The target is an acyltransferase from Megamonas, or possibly one domain of it. Our site spans several strands and their neighboring loops, mixing acidic and basic side chains with exposed backbone.

Target sequence: MYFIKIFIRDFIKELLTNKIINKIPCYFIRKLFYKNVLKINIKKSASIHTGCYIYPSLSRGGDIGENSIINRYCTLDYRGGLNIGKNVNISPEVAIYTAGHMINSPTFESYGKSVTIDDYVWIGSRAMVMPGCKIGKGAVILPGAVVTSDVEEFTVVGGIPAKKIGNRIKNLNYNLNWNPMFV

Starting nanobody: QVQLQESGGGLVQAGGSLRLSCAASGRWAHYLDRGWFRQAPGKEREFVAAIIWSDGSTKYVDSVKGRFTISRDNSKNTVYLEMNSLKPEDTAVYYCGATRSSFYVTPDPSEYEYWGQGTQVTVSS

Predicted complex (target, then binder):
């Protein structure tokens, strides 16, 4: 049966990624592993910095759009699907989850639901995004916020659970294009 | 954003076959779970079949098991419903739905975010 072999292989992929690969200072080496082994579609000038914990998907990764920056020590959960747009800034120690367990399941049943983070989103340090959330273009997630539902485009949300507290300007046209060799 | 376009409907004799197509376009559309639903005149939209993006798992309503097959072509962002041994009871407008990827096939139409315009299937006796 292939199930046991697939399970061990995927367990080994997660171990190799999070105990060895994510600590290599040279991004070129980490990027090759993320693209070719984890199948994360990392677009031009996008980066995943050191120390990120990655829950790999069994079948495939997702997109990380042009110029997007995922800072150090984030958690990226691909188990339920994760797509990130262009010019997204994810600050250090952000956690994005796409899998969990059903609160009312008598057998502690697992669930997964994909997260999407659209263009120009800025997620502040130590924020958390729960499974299934769609974060609209240009939204700002304040530091320490816990996002439990969809976030409207060009809004600012904060708190636990995150609530809308303001609006952002709509004419965002910057390029984050920051790609140093050792990040 | 995501747009779904059904095609392949038409008039067919009982016992005949049709293949419906649901082409998807838009950002990240190929990462969505897809389902087929149908609605006969005067009735609620009912589940027919679905396929999950993540592992290709499928689910069918009991009345079509063994007769209908859902499949996908990832290179074309297209999901197919092959309908064989058609019965007059299969007459309906068939809708393609799509929703954010999940672990489980959902037969609940309220969980689907995007819908096509529908394609008419008519099975004559």
């Amino acid at each position: 049966m292939y199930f046991i072999k697939i399970f061990i292989r995927d367990f080994i992929k997660e171990l190799l990624t999070n105990k060895i690969i994510n600590k290599i200072p040279c991004y070129f080496i980490r990027k090759l592993f993320y693209k070719n082994v984890l199948k994360i579609n990392i677009k031009k000038s996008a980066s995943i910095h050191t120390g990120c914990y990655i829950y790999p998907s069994l079948s495939r990764g997702g997109d990380i759009g042009e110029n997007s920056i995922i800072n150090r020590y984030c958690t990226l959960d691909y188990r339920g699907g994760l797509n990130i747009g262009k010019n997204v800034n994810i600050s250090p120690e952000v956690a994005i989850y796409t899998a969990g367990h059903m609160i009312n399941s008598p057998t502690f049943e697992s669930y997964g639901k994909s997260v999407t983070i659209d263009d120009y989103v800025w997620i502040g340090s130590r924020a958390m995004v729960m499974p299934g959330c769609k974060i609209g273009k240009g939204a700002v997630i304040l530091p320490g916020a816990v996002v439990t539902s969809d976030v409207e485009e060009f809004t600012v949300v904060g708190g636990i659970p995150a609530k809308k507290i303001g609006n952002r300007i709509k004419n965002l046209n910057y390029n984050l294009n920051w790609n140093p060799m050792f990040v | 954003q995501v747009q779904l376009q059904e095609s392949g409907g038409g008039l067919v004799q009982a016992g005949g076959s049709l293949r419906l197509s649901c082409a998807a376009s838009g950002r990240w559309a190929h990462y969505l779970d897809r389902g087929w639903f149908r609605q006969a005149p005067g009735k609620e939209r009912e589940f027919v079949a679905a396929i999950i993006w993540s592992d290709g798992s499928t689910k069918y309503v009991d009345s079509v098991k063994g007769r209908f097959t859902i499949s996908r072509d990832n290179s074309k962002n297209t999901v197919y419903l092959e309908m064989n041994s058609l019965k007059p009871e299969d007459t309906a407008v068939y809708y393609c739905g799509a929703t954010r990827s999940s672990f489980y096939v959902t037969p609940d139409p309220s969980e689907y975010e995007y819908w096509g315009q529908g394609t008419q299937v008519t099975v004559s006796s």

All structures and outcomes here are model predictions, and experiments might tell a different story. Numbering runs sequentially along each chain, without an antibody scheme.

At the start, the nanobody's CDR1 loop meets target Asp63, Asp118 and Asp119, and CDR2 reaches target Ser59 and Arg60. CDR3 lies along target Ser110 to Ser114 and reaches Lys134 and Asp150. Every change is in the nanobody, and each variant is compared with the baseline, the best design so far.

## Variant 1

Arg27→Tyr with Tyr104→Ser scores far below the start, and no reliable pose emerges. Arg27 in CDR1 forms salt bridges with target Asp118 and Asp119, which neutral tyrosine cannot do. Tyr104 in CDR3 hydrogen-bonds to target Ser110's backbone, so either loss could matter.

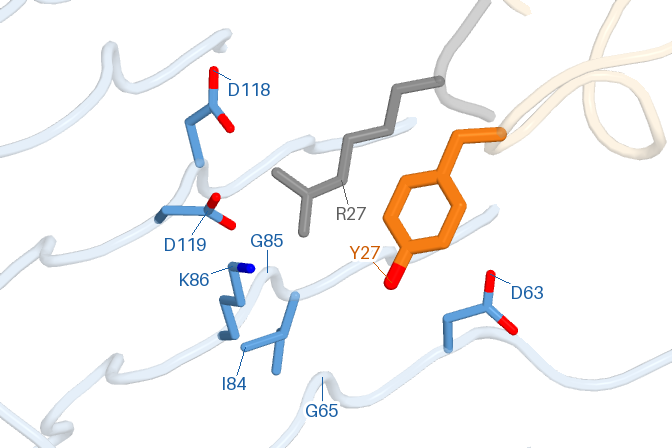
Arg27→Tyr near target Asp118 and Asp119, with the old side chain gray, the new orange and target residues blue. In every panel, a dashed line is a polar contact in that particular model; only those that persist from model to model count as bonds in the text.

## Variant 2

The calculation favors Ser54→Gly with Ser101→Ala, and both carry forward. In CDR3, Ala101 keeps the backbone hydrogen bonds to target Ser114, so the serine hydroxyl seems dispensable. In CDR2, Gly54 loses a hydrogen bond to target Ser59. These contacts don't explain the gain.

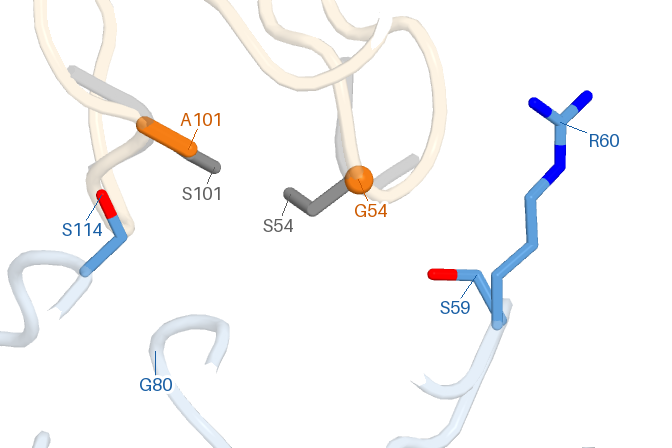
Ser54→Gly and Ser101→Ala with target Ser59 and Ser114.

## Variant 3

Arg27→Asn, Trp28→Phe and Ser102→Asn are strongly disfavored together, leaving the placement uncertain. Besides removing Arg27's charge, this replaces a tryptophan that covers target Asn83 to Gly85 and Thr116 and hydrogen-bonds to Asp63. Phenylalanine is smaller and lacks the ring NH donor.

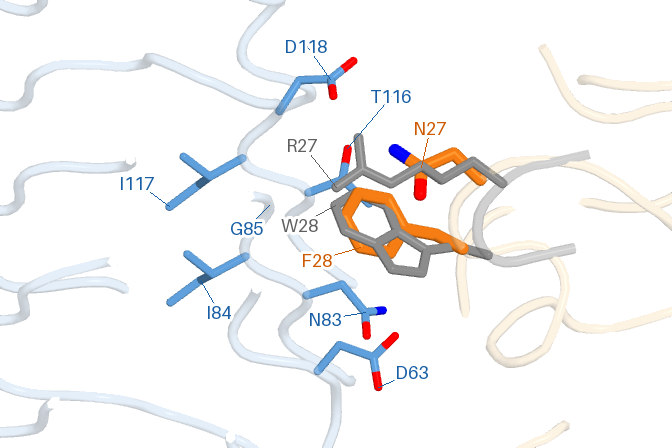
Arg27→Asn and Trp28→Phe near target Asp63, Asn83 and Asp118.

## Variant 4

Next, Arg27→Ser, Ser102→Arg and Tyr114→Arg score far below the baseline, without a dependable pose. Arg27's charge goes, as does Tyr114, which hydrogen-bonds to target Lys134. The new arginines would sit near target Lys113 and Lys134, plausibly meeting repulsion.

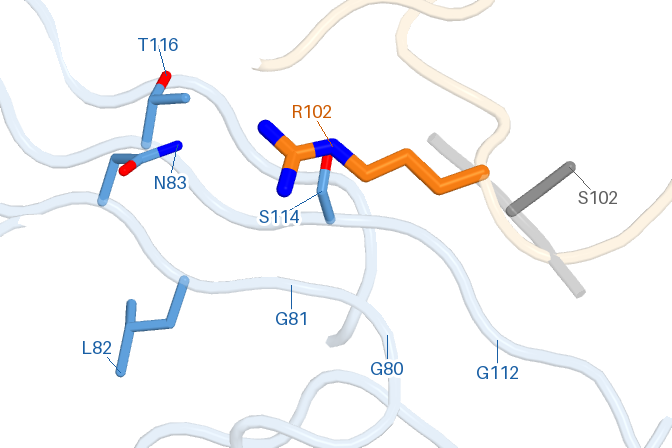
Ser102→Arg, overlaid on the baseline pose, near target Gly112 and Ser114.

## Variant 5

Arg100→Lys with Thr106→Ser is heavily disfavored, and the model cannot settle on a complex. Arg100 rests against target Lys113 and Lys134, hydrogen-bonds to Gly132's backbone and pairs with Asp150. Lysine keeps the charge but lacks the broad guanidinium group. Thr106 has no consistent contact, making position 100 the likelier cause.

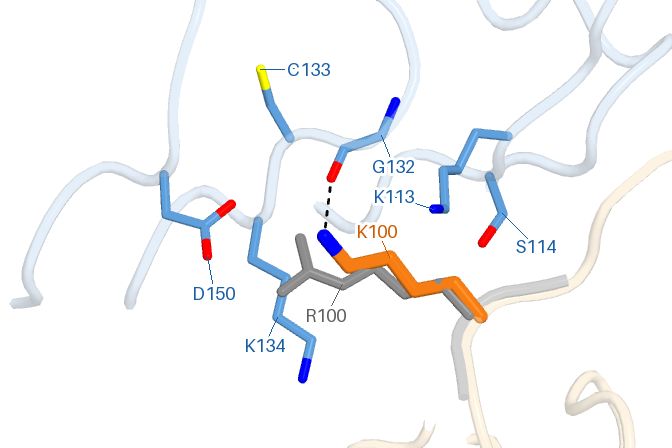
Arg100→Lys among target Gly132, Lys134 and Asp150.

## Variant 6

With Trp28→Thr, Tyr104→Arg and Tyr114→His, the design scores far lower and has no trustworthy pose. Threonine cannot cover Trp28's patch, and histidine may fall short of target Lys134. Tyr104 only grazes target Glu109 and Ser110 in this baseline.

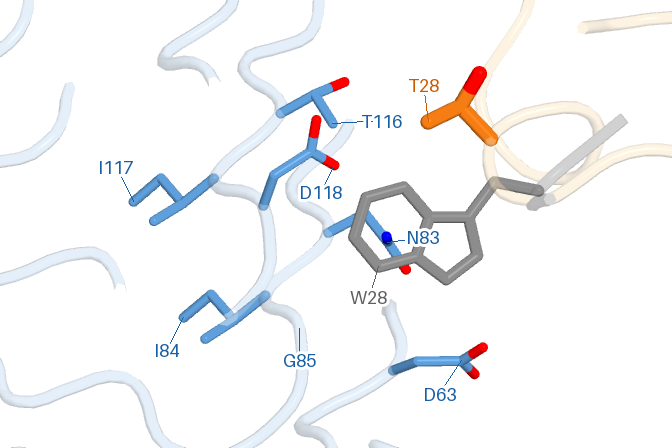
Trp28→Thr beside target Asp63, Asn83 and Thr116.

## Variant 7

The calculation strongly disfavors Arg27→Pro with Tyr104→Leu and finds no convincing placement. Proline cannot pair with the target's aspartates and also constrains the backbone. Since Tyr104 makes so little contact, suspicion falls mainly on position 27.

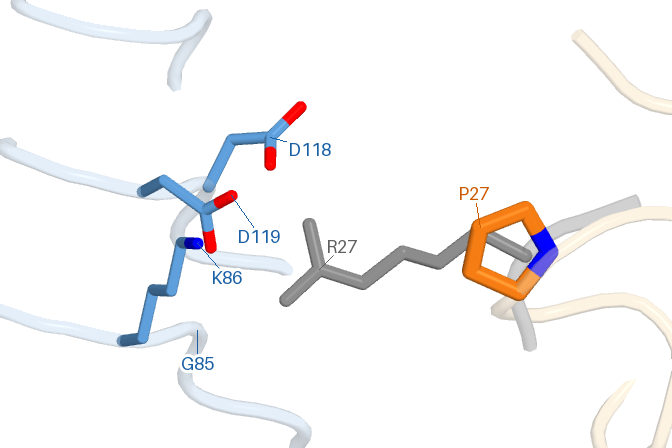
Arg27→Pro, overlaid on the baseline pose, near target Asp118 and Asp119.

## Variant 8

Trp28→Ser, Phe103→Gln and Tyr104→Asn score far below the baseline, with the pose unresolved. Phe103 ordinarily nestles among target Arg79, Ala99 and Ser110 to Gly112, and shares a backbone hydrogen bond with Gly112. Replacing both it and Trp28 with polar residues probably sacrifices much buried surface.

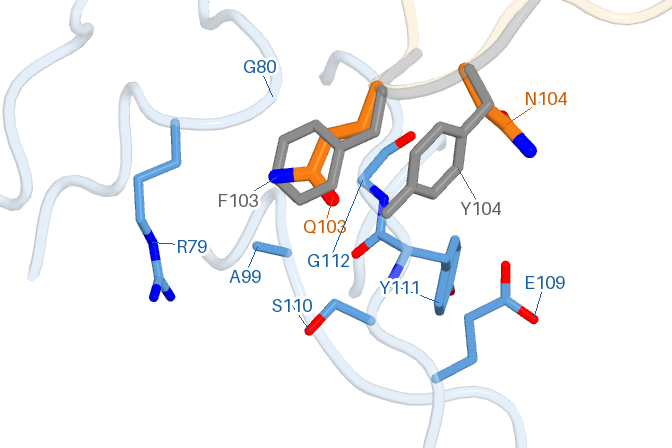
Phe103→Gln and Tyr104→Asn, overlaid on the baseline pose, near target Arg79 and Tyr111.

## Variant 9

Ala101→Ile with Tyr104→Val scores about level with the baseline, which stays. Ile101 trades the bonds to target Ser114 for packing against Lys113, while Val104 has no lasting contact. Arg100 loses target Asp150 and Phe103 loses its backbone bond, but nanobody Asp33 gains a salt bridge to target Arg60, perhaps compensating. Evidently Tyr104 can be replaced.

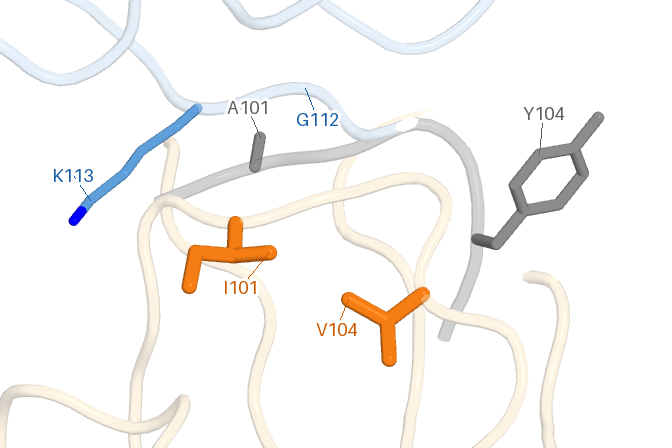
Ala101→Ile and Tyr104→Val by target Gly112 and Lys113, with the old binder overlaid on the new pose.

## Variant 10

Gly54→Leu with Thr99→Ala scores above the baseline and replaces it. Leu54 only brushes target Ser57, Ser59 and Arg79, and position 99 in CDR3 makes no regular contact before or after. The benefit may lie in loop shape, but the contacts don't say.

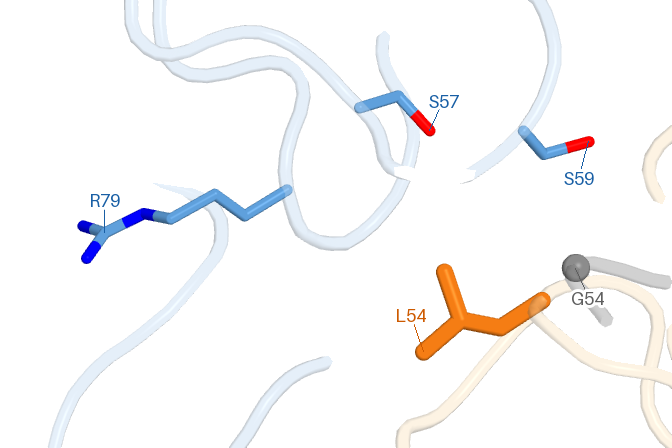
Gly54→Leu near target Ser57, Ser59 and Arg79.

## Variant 11

Trp53→Gly with Ser102→Asn is disfavored. Trp53's ring no longer lies against target Gly81, although Gly53 makes a backbone hydrogen bond to target Arg60. Asn102 loses the serine's bond to target Gly112's backbone. New contacts from Leu54 and Phe103 to target Gly80 apparently don't make up the difference.

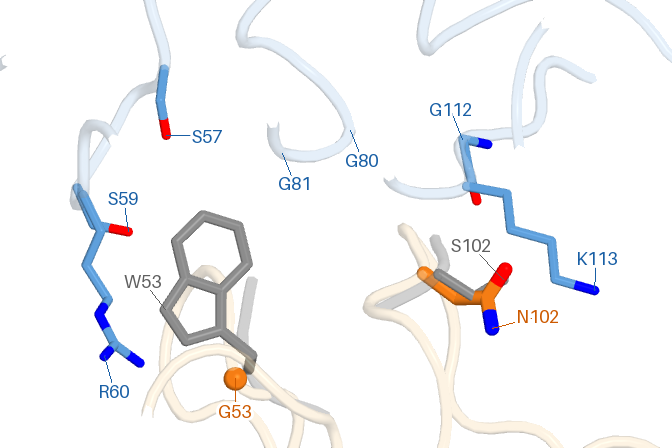
Trp53→Gly and Ser102→Asn with target Arg60, Gly81 and Gly112.

## Variant 12

Leu54→Gly, Ser57→Arg and Pro109→Leu are favored, giving a new baseline that retains Ala99 and Ala101. Gly54 skims the target, and positions 57 in CDR2 and 109 in CDR3 make no persistent contact. Elsewhere, Trp53 gains packing and a backbone hydrogen bond with target Arg60, and Tyr31 settles against target Asp63. The effect seems indirect, and no single change can claim it.

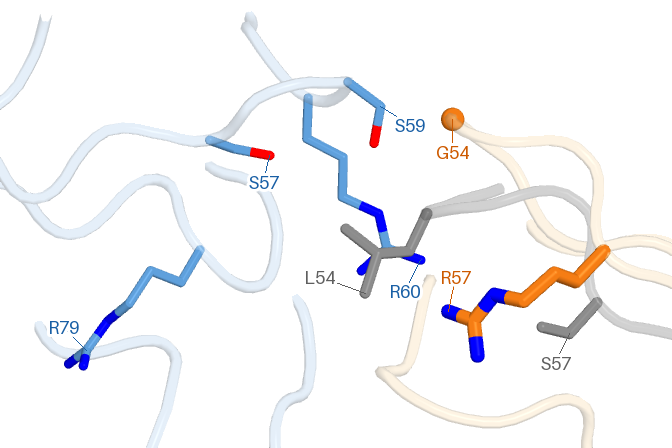
Leu54→Gly and Ser57→Arg near target Ser59 and Arg60.

## Variant 13

Arg100→His with Ser102→Glu scores far below the baseline, and the pose shifts. His100 sits by target Arg60, Gly80 and Gly81, leaving the Asp150 salt bridge behind. Glu102 loses Ser102's hydrogen bonds to target Arg60 and Gly112, and Trp53 loses several contacts. Shorter, mostly neutral histidine seems a poor substitute for arginine here.

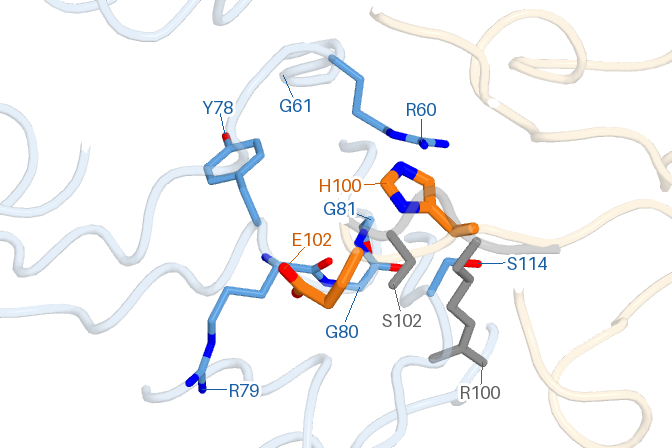
Arg100→His and Ser102→Glu near target Arg60 and Gly80, with the old binder overlaid on the new pose.

## Variant 14

The calculation heavily disfavors Arg100→Lys with Leu109→Pro. Lys100 still bonds to target Gly132 and Asp150 but no longer lies against Lys134, while Trp53 and Ser102 lose their hydrogen bonds to target Arg60. Pro109 stays clear of the target, though it may reshape the loop. Taken with variant 5, this suggests that charge alone is insufficient at position 100.

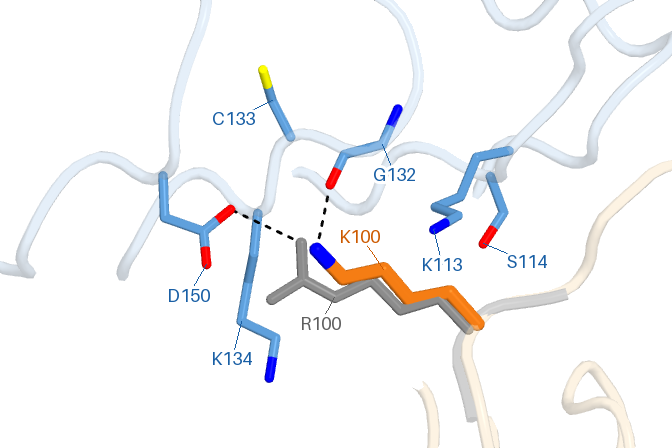
Arg100→Lys with target Lys113, Gly132 and Asp150.

## Variant 15

Trp53→Gln, Ala101→Tyr and Tyr104→Thr together score below the baseline. Gln53 gives up tryptophan's hold on target Arg60, Gly61 and Gly81. Tyr101 exchanges the bonds to target Ser114 for packing against Met102, Tyr111 and Lys113, and Thr104 hydrogen-bonds to target Glu109. Arg100 also loses target Asp150, and the new contacts apparently fall short of the old.

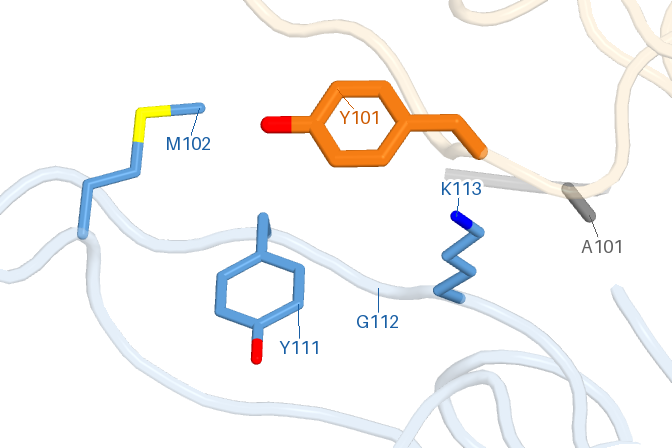
Ala101→Tyr near target Met102, Tyr111 and Lys113, with the old binder overlaid on the new pose.

## Variant 16

Asp55→Gly, Ala101→Gly and Phe103→Tyr are strongly disfavored. Gly55 loses only a light touch on target Ser59, and Gly101 keeps the bonds to target Ser114. Tyr103, however, retains only target Tyr111 from phenylalanine's contacts, and Ser102 loses its bond to target Gly112. The added hydroxyl may fit badly, though the glycines could also loosen the loops.

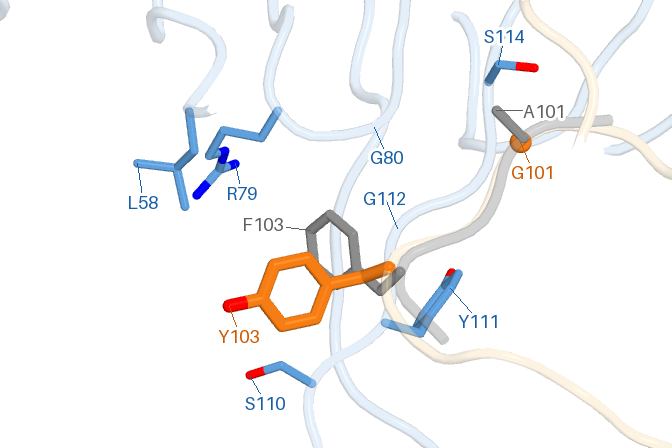
Phe103→Tyr and Ala101→Gly with target Arg79, Tyr111 and Ser114.

## Variant 17

Arg27→Ser with Gly54→Asn scores far lower, and no credible pose appears. Position 54 is peripheral and has accommodated serine, glycine and leucine. The likelier problem is losing the salt bridges to target Asp118 and Asp119.

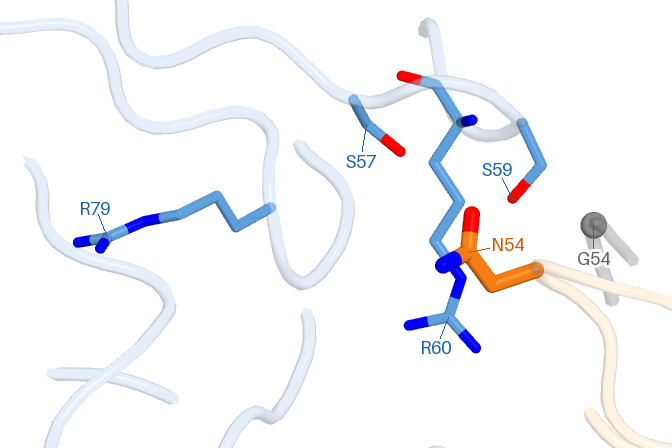
Gly54→Asn, overlaid on the baseline pose, near target Ser59 and Arg60.

## Variant 18

Tyr31→His, Ala101→Val and Phe103→Trp score far below the baseline. His31 hydrogen-bonds to target Asn83 instead of Asp63, and Val101 loses the bonds to target Ser114. Bulkier Trp103 keeps most of the packing but loses its backbone bond to target Gly112. Trp53 and Ser102 also lose their bonds to target Arg60, so the blame cannot be assigned to one change.

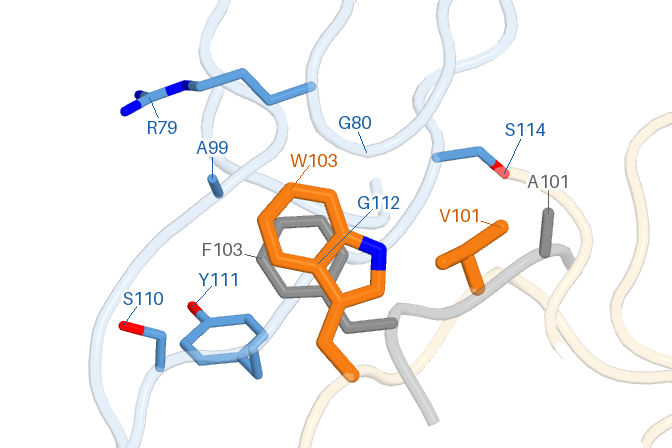
Phe103→Trp and Ala101→Val with target Arg79, Gly112 and Ser114.

## What this target wants

The best design is variant 12, carrying Ser54→Gly, Ser57→Arg, Thr99→Ala, Ser101→Ala and Pro109→Leu. It scores far above the start, with moderate confidence in its predicted interface.

Final nanobody: QVQLQESGGGLVQAGGSLRLSCAASGRWAHYLDRGWFRQAPGKEREFVAAIIWGDGRTKYVDSVKGRFTISRDNSKNTVYLEMNSLKPEDTAVYYCGAARASFYVTPDLSEYEYWGQGTQVTVSS

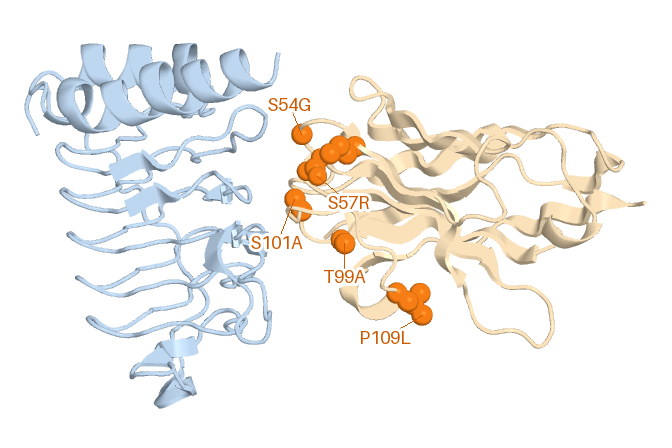
The final complex, with the target pale blue, the nanobody pale orange and side chains differing from the start as orange spheres.

The predictions favor two arginines: Arg27 for target Asp118 and Asp119, and Arg100 for target Gly132 and Asp150. They also favor aromatic coverage from Trp28 over target Asn83 to Gly85, Tyr31 at Asp63, Trp53 along Arg60 and Gly81, and Phe103 between Arg79 and Tyr111. Small Ala101 and Ser102 suit close hydrogen bonding with target Ser114, Gly112 and Arg60, although position 101 can tolerate isoleucine. Nanobody Glu111 meets target Lys113, while Glu113 and Tyr114 meet Lys134; those glutamates remain untested.

Since changes always come in groups, these preferences are inferences. The predictions argue against losing either arginine, even to lysine at 100, against shrinking the tryptophans, and against replacing Ser102 or Phe103. They favor keeping that core and varying the positions around it, such as 54, 57, 99 and 109.